Engineer: The target is bacterial 4-hydroxybenzoate decarboxylase: MSDLPTTCARCDSTGTIRVLTTSPVPGAWTMYACSTCTYSWRSTEAAYVSDPATYPAAFKVDPAAIAEMPVVPTVPPRRA

The starting minibinder is: MKFSRLELLFYAHSMVNELLIAYPDDPEVQEYVASADKAEKMSDDELVDLMKDMVKEFDFTGVKDPNGINSERREELIHYLEYNN

The two are predicted to dock like this:
């Protein structure tokens, strides 16, 4: 399967999905990201986080209400 | 417990992916990814324990959803995980 998802599971935007990264093990998974709301998920994840039809309504984001994406998201630093 | 199972599932999923984006080759992060892939078969207590393990190793207090929609609830969860040993 080489087709990108057409719809973001979180904000329902269409045509906004890109490949963010792929597994170091070839073929294991692809990570997608939405350019509108910055949501990312892996191709192997369950439907409740990956499928716009089953993604819980309580966690949905309205793209019309979204502030612009920050330039660099924060990384969780490793603790000593 | 003051967090629903749905909240536990979602935050475990997002925490693991944040680590995976930051540290894609880290063997410990790969173990967290493997555990999170089984999340729907885990109990609420097992999900909390997984997230406690991640909070012990990594500092999630500075990681924010840029749109802020879940940020207050997520901050409550992170404080809970850090507070309850």
């Amino acid at each position: 399967m080489s087709d990108l998802p057409t719809t973001c599971a979180r904000c329902d935007s269409t045509g906004t999905i890109r490949v963010l990264t792929t597994s170091p093990v070839p073929g294991a998974w692809t990570m997608y990201a939405c350019s509108t709301c910055t949501y990312s998920w892996r191709s192997t994840e369950a439907a409740y986080v990956s499928d716009p039809a089953t993604y819980p309504a309580a966690f949905k984001v309205d793209p019309a209400a979204i502030a612009e994406m920050p330039v660099v998201p924060t990384v969780p630093p490793r603790r000593a | 417990m003051k967090f629903s199972r749905l909240e536990l599932l979602f935050y475990a999923h997002s925490m693991v992916n944040e680590l995976l984006i930051a540290y894609p080759d880290d063997p410990e992060v790969q173990e967290y990814v493997a555990s999170a892939d089984k999340a729907e078969k885990m109990s609420d207590d097992e999900l909390v324990d997984l997230m406690k393990d991640m909070v012990k190793e990594f500092d999630f207090t500075g990681v924010k959803d840029p749109n802020g929609i879940n940020s207050e609830r997520r901050e409550e969860l992170i404080h809970y995980l850090e507070y309850n040993n």

Analyst: All structures and effects on binding here are computed predictions, not measurements.

Engineer: Binder S71 sits in a loop with no lasting target contact. Is S71R a good or bad idea for binding?

Analyst: Neither, really. Predicted binding holds steady. The arginine finds no stable partner either, though binder E57 gains a salt bridge to target R78. The starting design remains the reference.

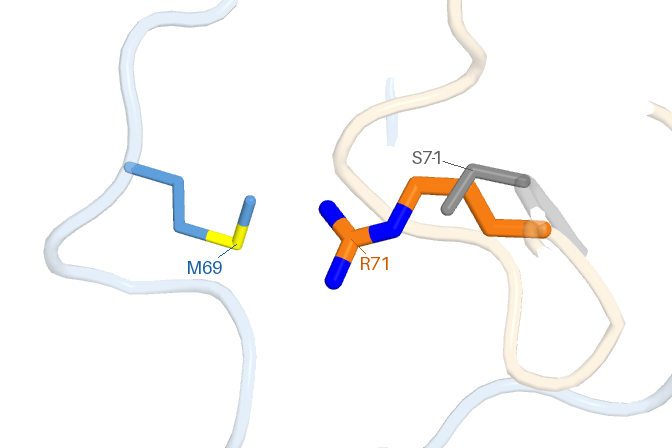
S71R near target M69, with the old side chain gray, the new one orange and the target blue. Dashes in these pictures mark polar contacts in a single prediction; the text counts only contacts that most of the models share.

Engineer: In helix 1, binder H13 hydrogen-bonds to target Y39 and E45 and packs against them, W41 and V49. Binder V55, in helix 3, has a backbone hydrogen bond to target R79. Does H13Y with V55Q reduce affinity?

Analyst: No, predicted affinity seems steady. The tyrosine keeps target V49 and hydrogen-bonds to Y48 instead, perhaps offsetting the losses. The glutamine retains the backbone bond.

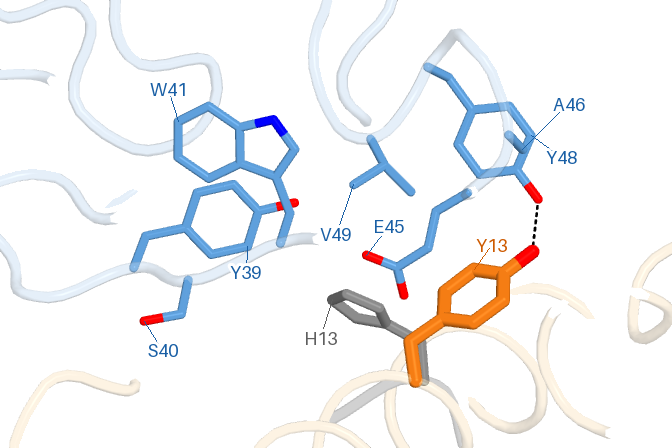
H13Y among target Y39, W41, E45, Y48 and V49.

Engineer: Binder K52, in helix 3, has no regular target partner. Is the K52R mutant going to bind worse?

Analyst: No, about equally in the model. The arginine keeps the charge and also stays off the target.

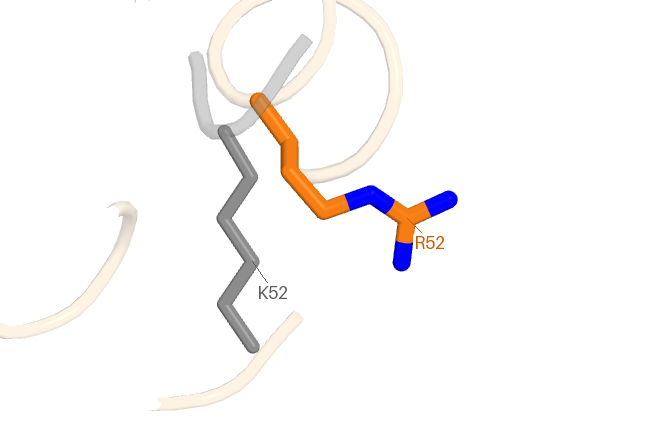
K52R, with no target residue close enough to draw.

Engineer: Binder V33, in helix 2, touches target R42, and binder E57, in helix 3, pairs backbones with target R79. Comment on whether V33Y with E57W favours binding.

Analyst: It makes little predicted difference. The tyrosine adds target W29, while the tryptophan loses the backbone pairing and rests against target R78. Gains and losses may cancel.

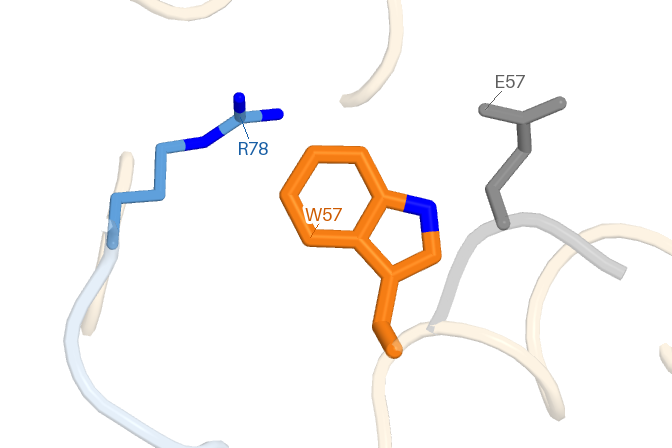
E57W beside target R78, with the old binder overlaid on the new pose.

Engineer: Is E57V alone, at that same backbone pairing, likely to hurt the interaction?

Analyst: No, the modelled interaction stays about the same. Valine keeps the pairing and touches target R78, so the glutamate's charge looks dispensable.

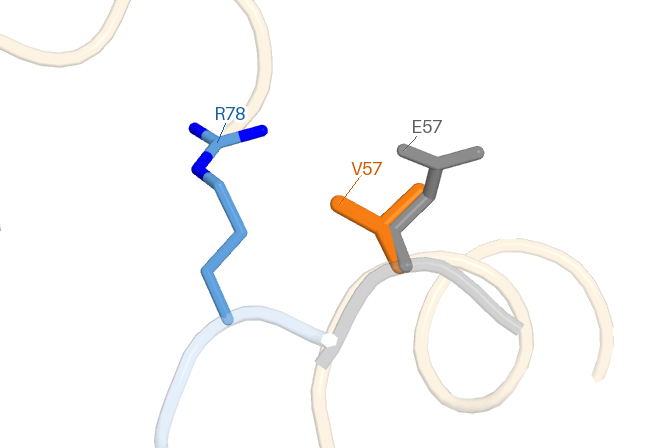
E57V beside target R78.

Engineer: Binder K56, in helix 3, only grazes target R79. K56Y: good idea or bad?

Analyst: Neither, as predicted binding holds. The tyrosine is just as peripheral.

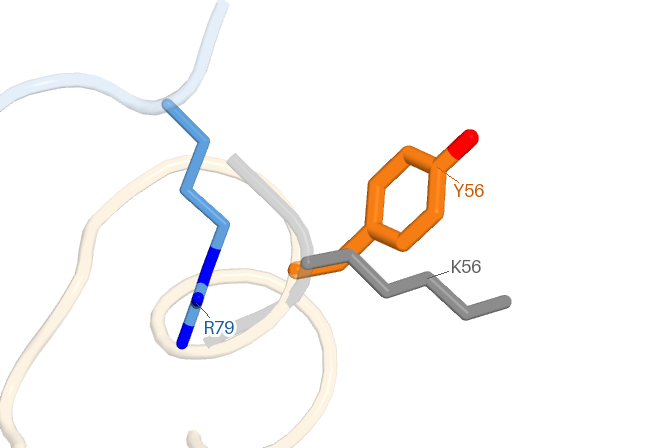
K56Y near target R79.

Engineer: Binder loop residue F58 lies against target R78, and its backbone bonds to R79. Does F58I reduce affinity?

Analyst: No, computed affinity seems steady. Isoleucine keeps those contacts and adds target P76. That may balance losses elsewhere, including the salt bridge from binder D59 to target R79.

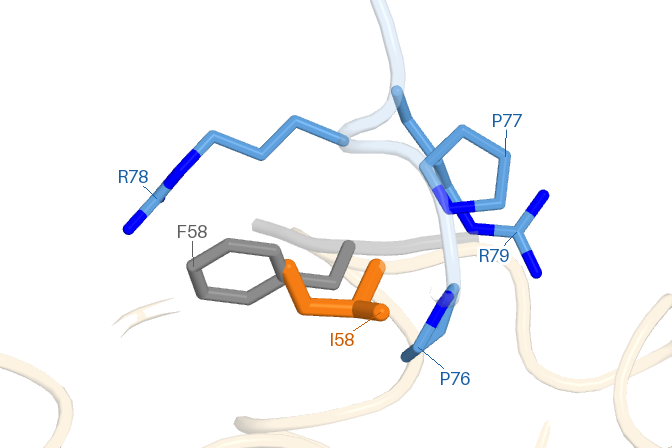
F58I along target P76, P77, R78 and R79.

Engineer: Binder Y23, in a loop, touches target V75 and hydrogen-bonds to the backbone of P76 and R78. Will Y23V bind worse?

Analyst: No, it is expected to bind about equally. Valine loses those contacts, but binder I21 picks up target V75 and binder E57 pairs with target R78, possibly compensating.

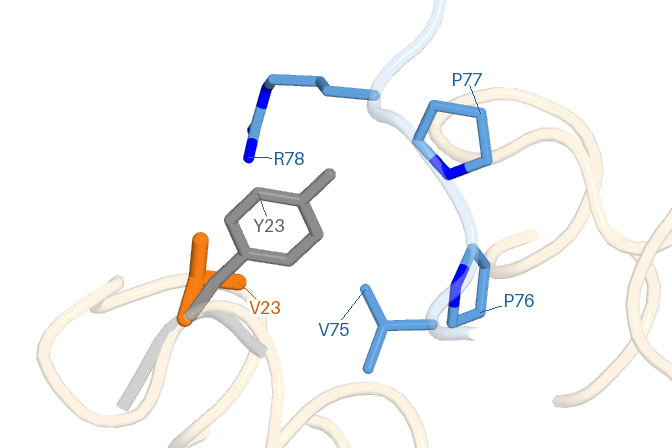
Y23V beside target V75, P76, P77 and R78.

Engineer: Binder N17, in helix 1, touches target M31 and hydrogen-bonds to R42 and E45. Does N17I favour or disfavour binding?

Analyst: It favours predicted binding, and this mutant becomes the reference. Isoleucine gives up the hydrogen bonds and packs against target M31 and S40. A nonpolar side chain probably suits the methionine's surroundings, since a buried amide must repay the cost of shedding water.

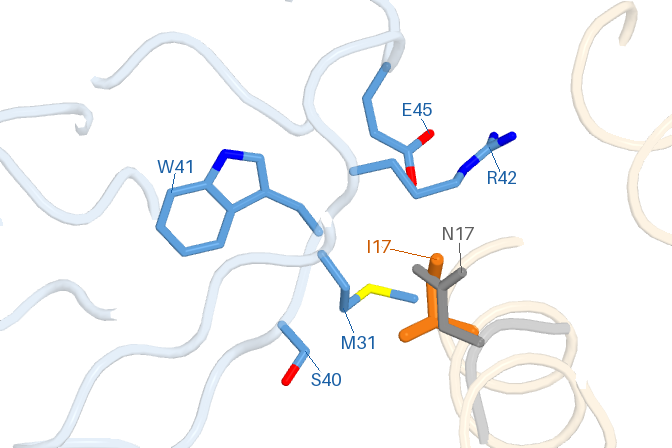
N17I among target M31, S40, R42 and E45.

Engineer: In helix 2, binder Y32 has no persistent contact, and V33 now just brushes target R42. Is Y32F with V33I likely to hurt?

Analyst: No, the predicted interaction stays much the same. Isoleucine sits more fully against target R42, apparently to little benefit, and phenylalanine stays out of the interface.

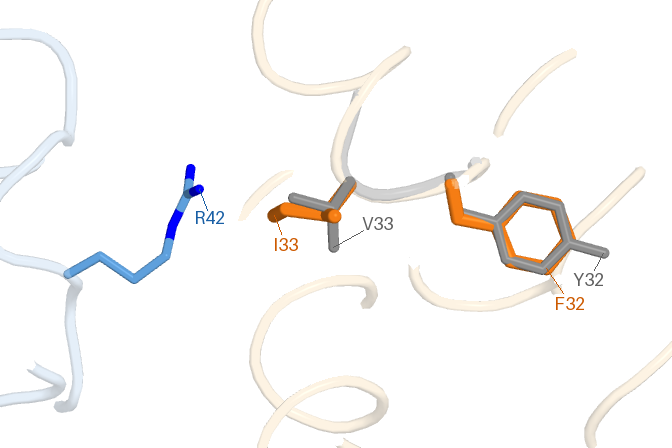
V33I and Y32F, with target R42.

Engineer: Binder E28, in helix 2, forms a salt bridge with target R78. Is E28R a good or bad idea?

Analyst: Neither. Modelled binding holds steady although the bridge disappears. Exposed salt bridges often contribute little, which may apply here.

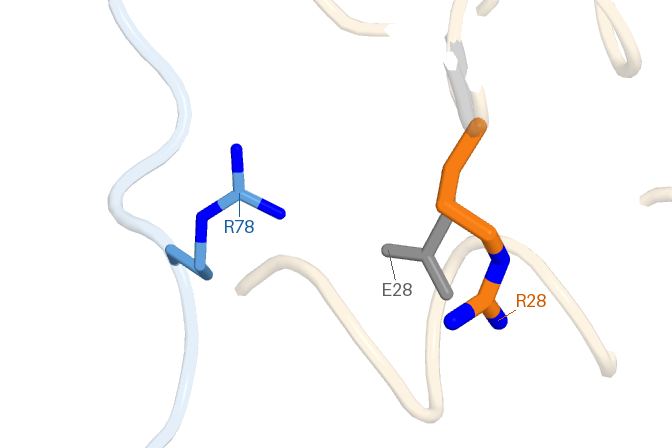
E28R near target R78.

Engineer: In helix 1, binder F10 nestles among target Y48, V49, Y55, P56 and F59, and binder A22 touches target V75. Does F10W with A22I reduce affinity?

Analyst: No, predicted affinity seems unchanged. Tryptophan keeps target F59, hydrogen-bonds to Y55 and reaches Y39, but leaves Y48, V49 and P56. Isoleucine still meets target V75. The extra bulk seems only to trade contacts.

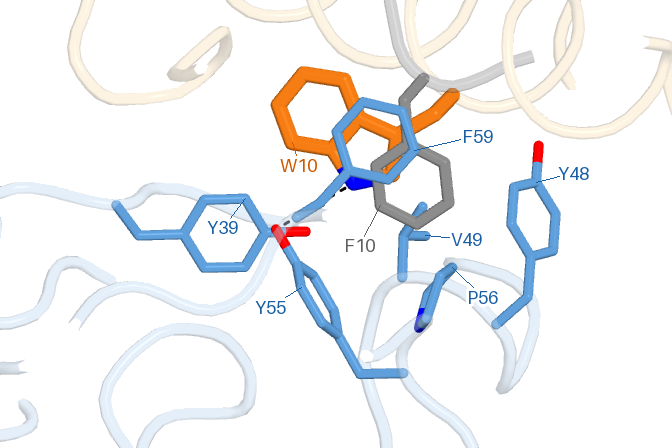
F10W among target Y39, Y48, V49, Y55, P56 and F59.

Engineer: With binder F10 in that same pocket and K56 skimming target R79, will F10M with K56R bind worse?

Analyst: No, it is predicted to bind far better, and both mutations join N17I in the reference. Methionine touches the same residues as phenylalanine, and arginine remains peripheral. The flexible methionine may fit the pocket more comfortably, but the contacts don't explain the gain, and neither mutation appears alone.

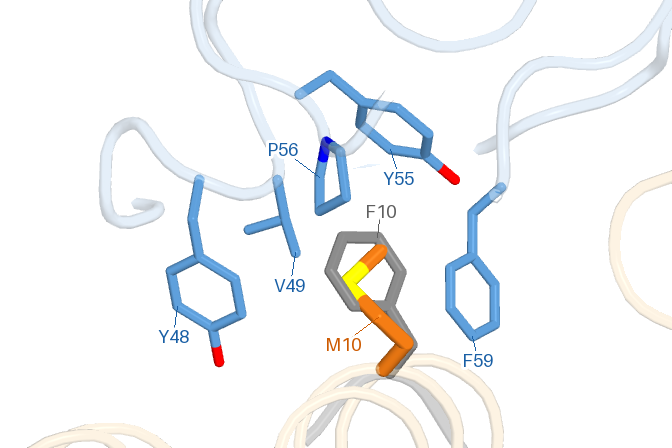
F10M among target Y48, V49, Y55, P56 and F59.

Engineer: Binder loop residue D65 now rests on target M69. Comment on whether D65T favours or disfavours binding.

Analyst: It does neither in the predictions. Threonine drops that contact, suggesting it matters little.

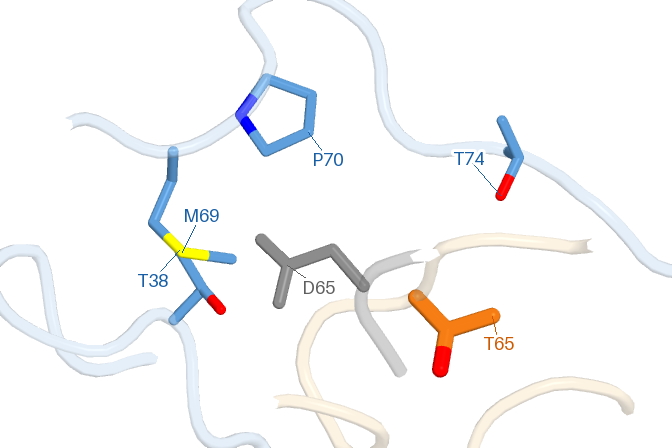
D65T near target T38, M69, P70 and T74.

Engineer: Binder F58 still lies against target R78, with its backbone bond to R79. Is F58L likely to hurt?

Analyst: Yes, it is predicted to hurt, so F58 stays. Leucine keeps those contacts and adds target P76, while binder E18 loses its contact with that proline. Isoleucine makes the same contacts without penalty in the starting design, so the cause is unclear. Side-chain shape or the changed reference could matter.

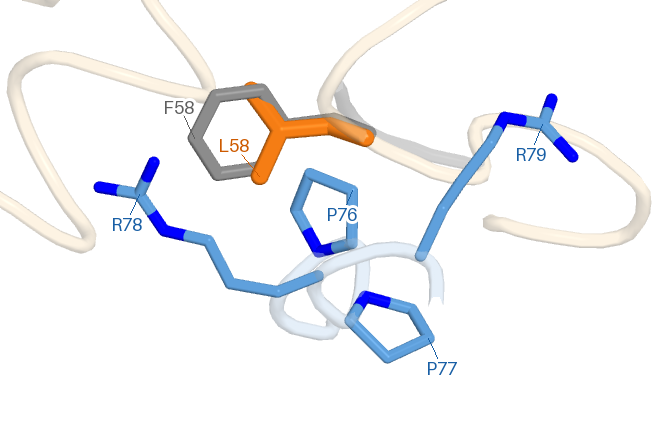
F58L along target P76, P77, R78 and R79.

Engineer: Binder I21, in helix 1, packs against target L20 and M31. Binder D37, in helix 2, bridges to target R42 near the like-charged E45. I21Q with D37E: good idea or bad?

Analyst: Bad idea. Predicted binding drops sharply, and the reference stands. Glutamine keeps the packing and hydrogen-bonds to target S40, and glutamate keeps the bridge. Binder H13 trades its hydrogen bond to target E45 for one to Y39. A polar amide on a hydrophobic patch is a plausible cause, but D37E could share the blame.

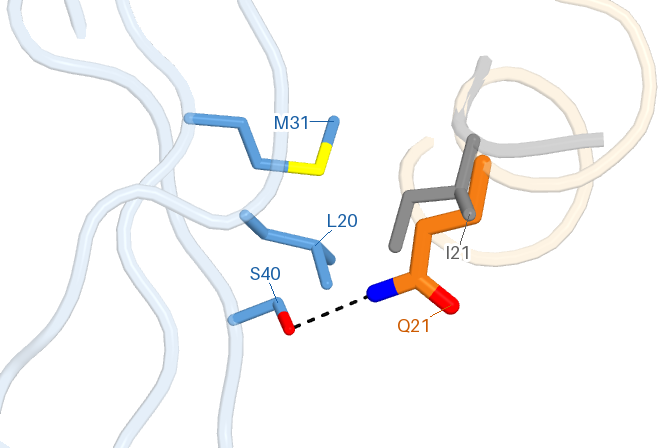
I21Q against target L20, M31 and S40.

Engineer: Binder Y11, in helix 1, touches target F59, while binder R56 hardly reaches target R79. Does Y11A with the reversion R56K reduce affinity?

Analyst: Yes, computed affinity decreases, so neither is kept. Alanine loses target F59, and lysine stays peripheral. Lost aromatic packing seems the likelier reason, though the reversion may contribute.

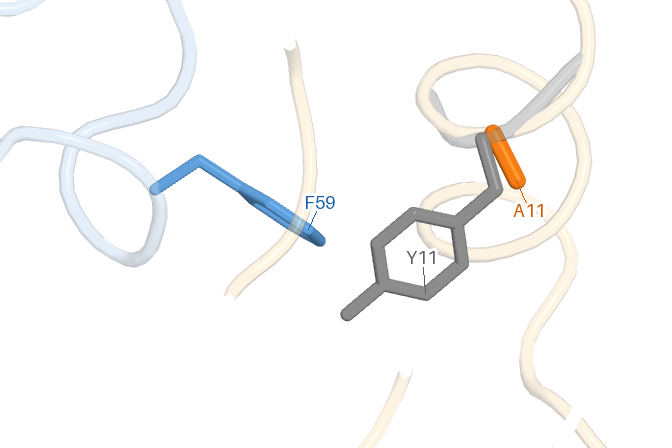
Y11A beside target F59.

Engineer: Binder loop residue P24 touches the target's own P24. Is the P24A mutant going to bind worse?

Analyst: No, about equally by prediction. Alanine keeps that contact and adds target W29, so the proline ring seems unnecessary. The reference is unchanged.

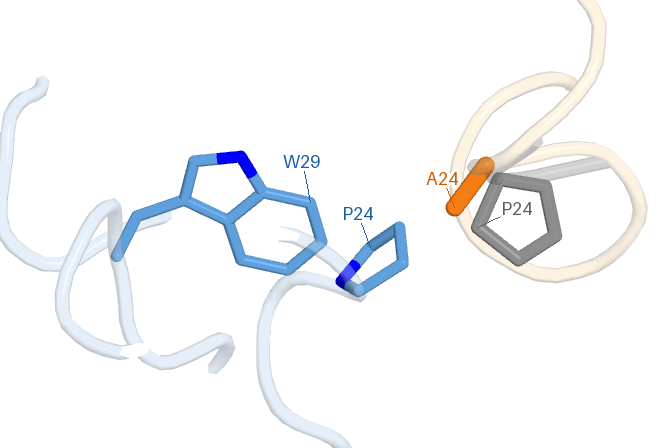
Binder P24A beside target P24 and W29.

Engineer: Which design is best overall?

Analyst: The one carrying F10M, N17I and K56R, predicted to bind far better than the start: MKFSRLELLMYAHSMVIELLIAYPDDPEVQEYVASADKAEKMSDDELVDLMKDMVREFDFTGVKDPNGINSERREELIHYLEYNN

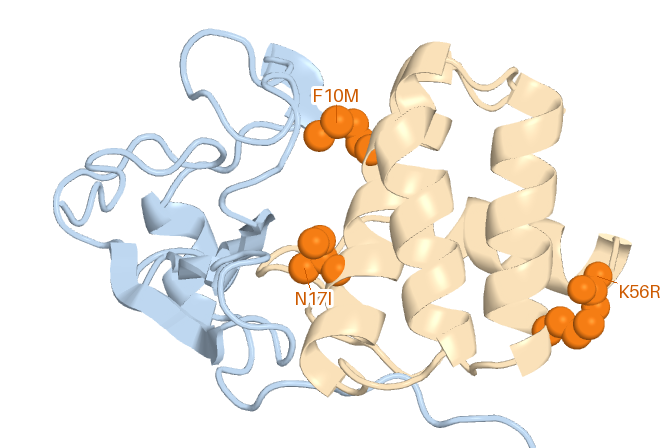
The final complex, with the target pale blue, the binder pale orange and the mutated side chains as orange spheres.

Engineer: What does this target want from a binder?

Analyst: The predictions favour a nonpolar face on helix 1. The clearest evidence is for isoleucine at binder position 17, against target M31. Evidence from paired mutations points to methionine at 10 in the pocket of target Y48, V49, Y55, P56 and F59, an aromatic ring at 11 beside target F59, and a hydrophobic residue at 21 against target L20 and M31.

The target's tail, V75 to R79, is held by packing, backbone hydrogen bonds and salt bridges, notably from binder positions 55 and 57 to 60. Several side chains facing it tolerate change, but phenylalanine is the safest choice at 58.

The predictions argue against F58L, I21Q with D37E, and Y11A with R56K. They show no gain from simply enlarging peripheral residues such as binder K52 or S71, and an added contact alone is a poor guide to improvement.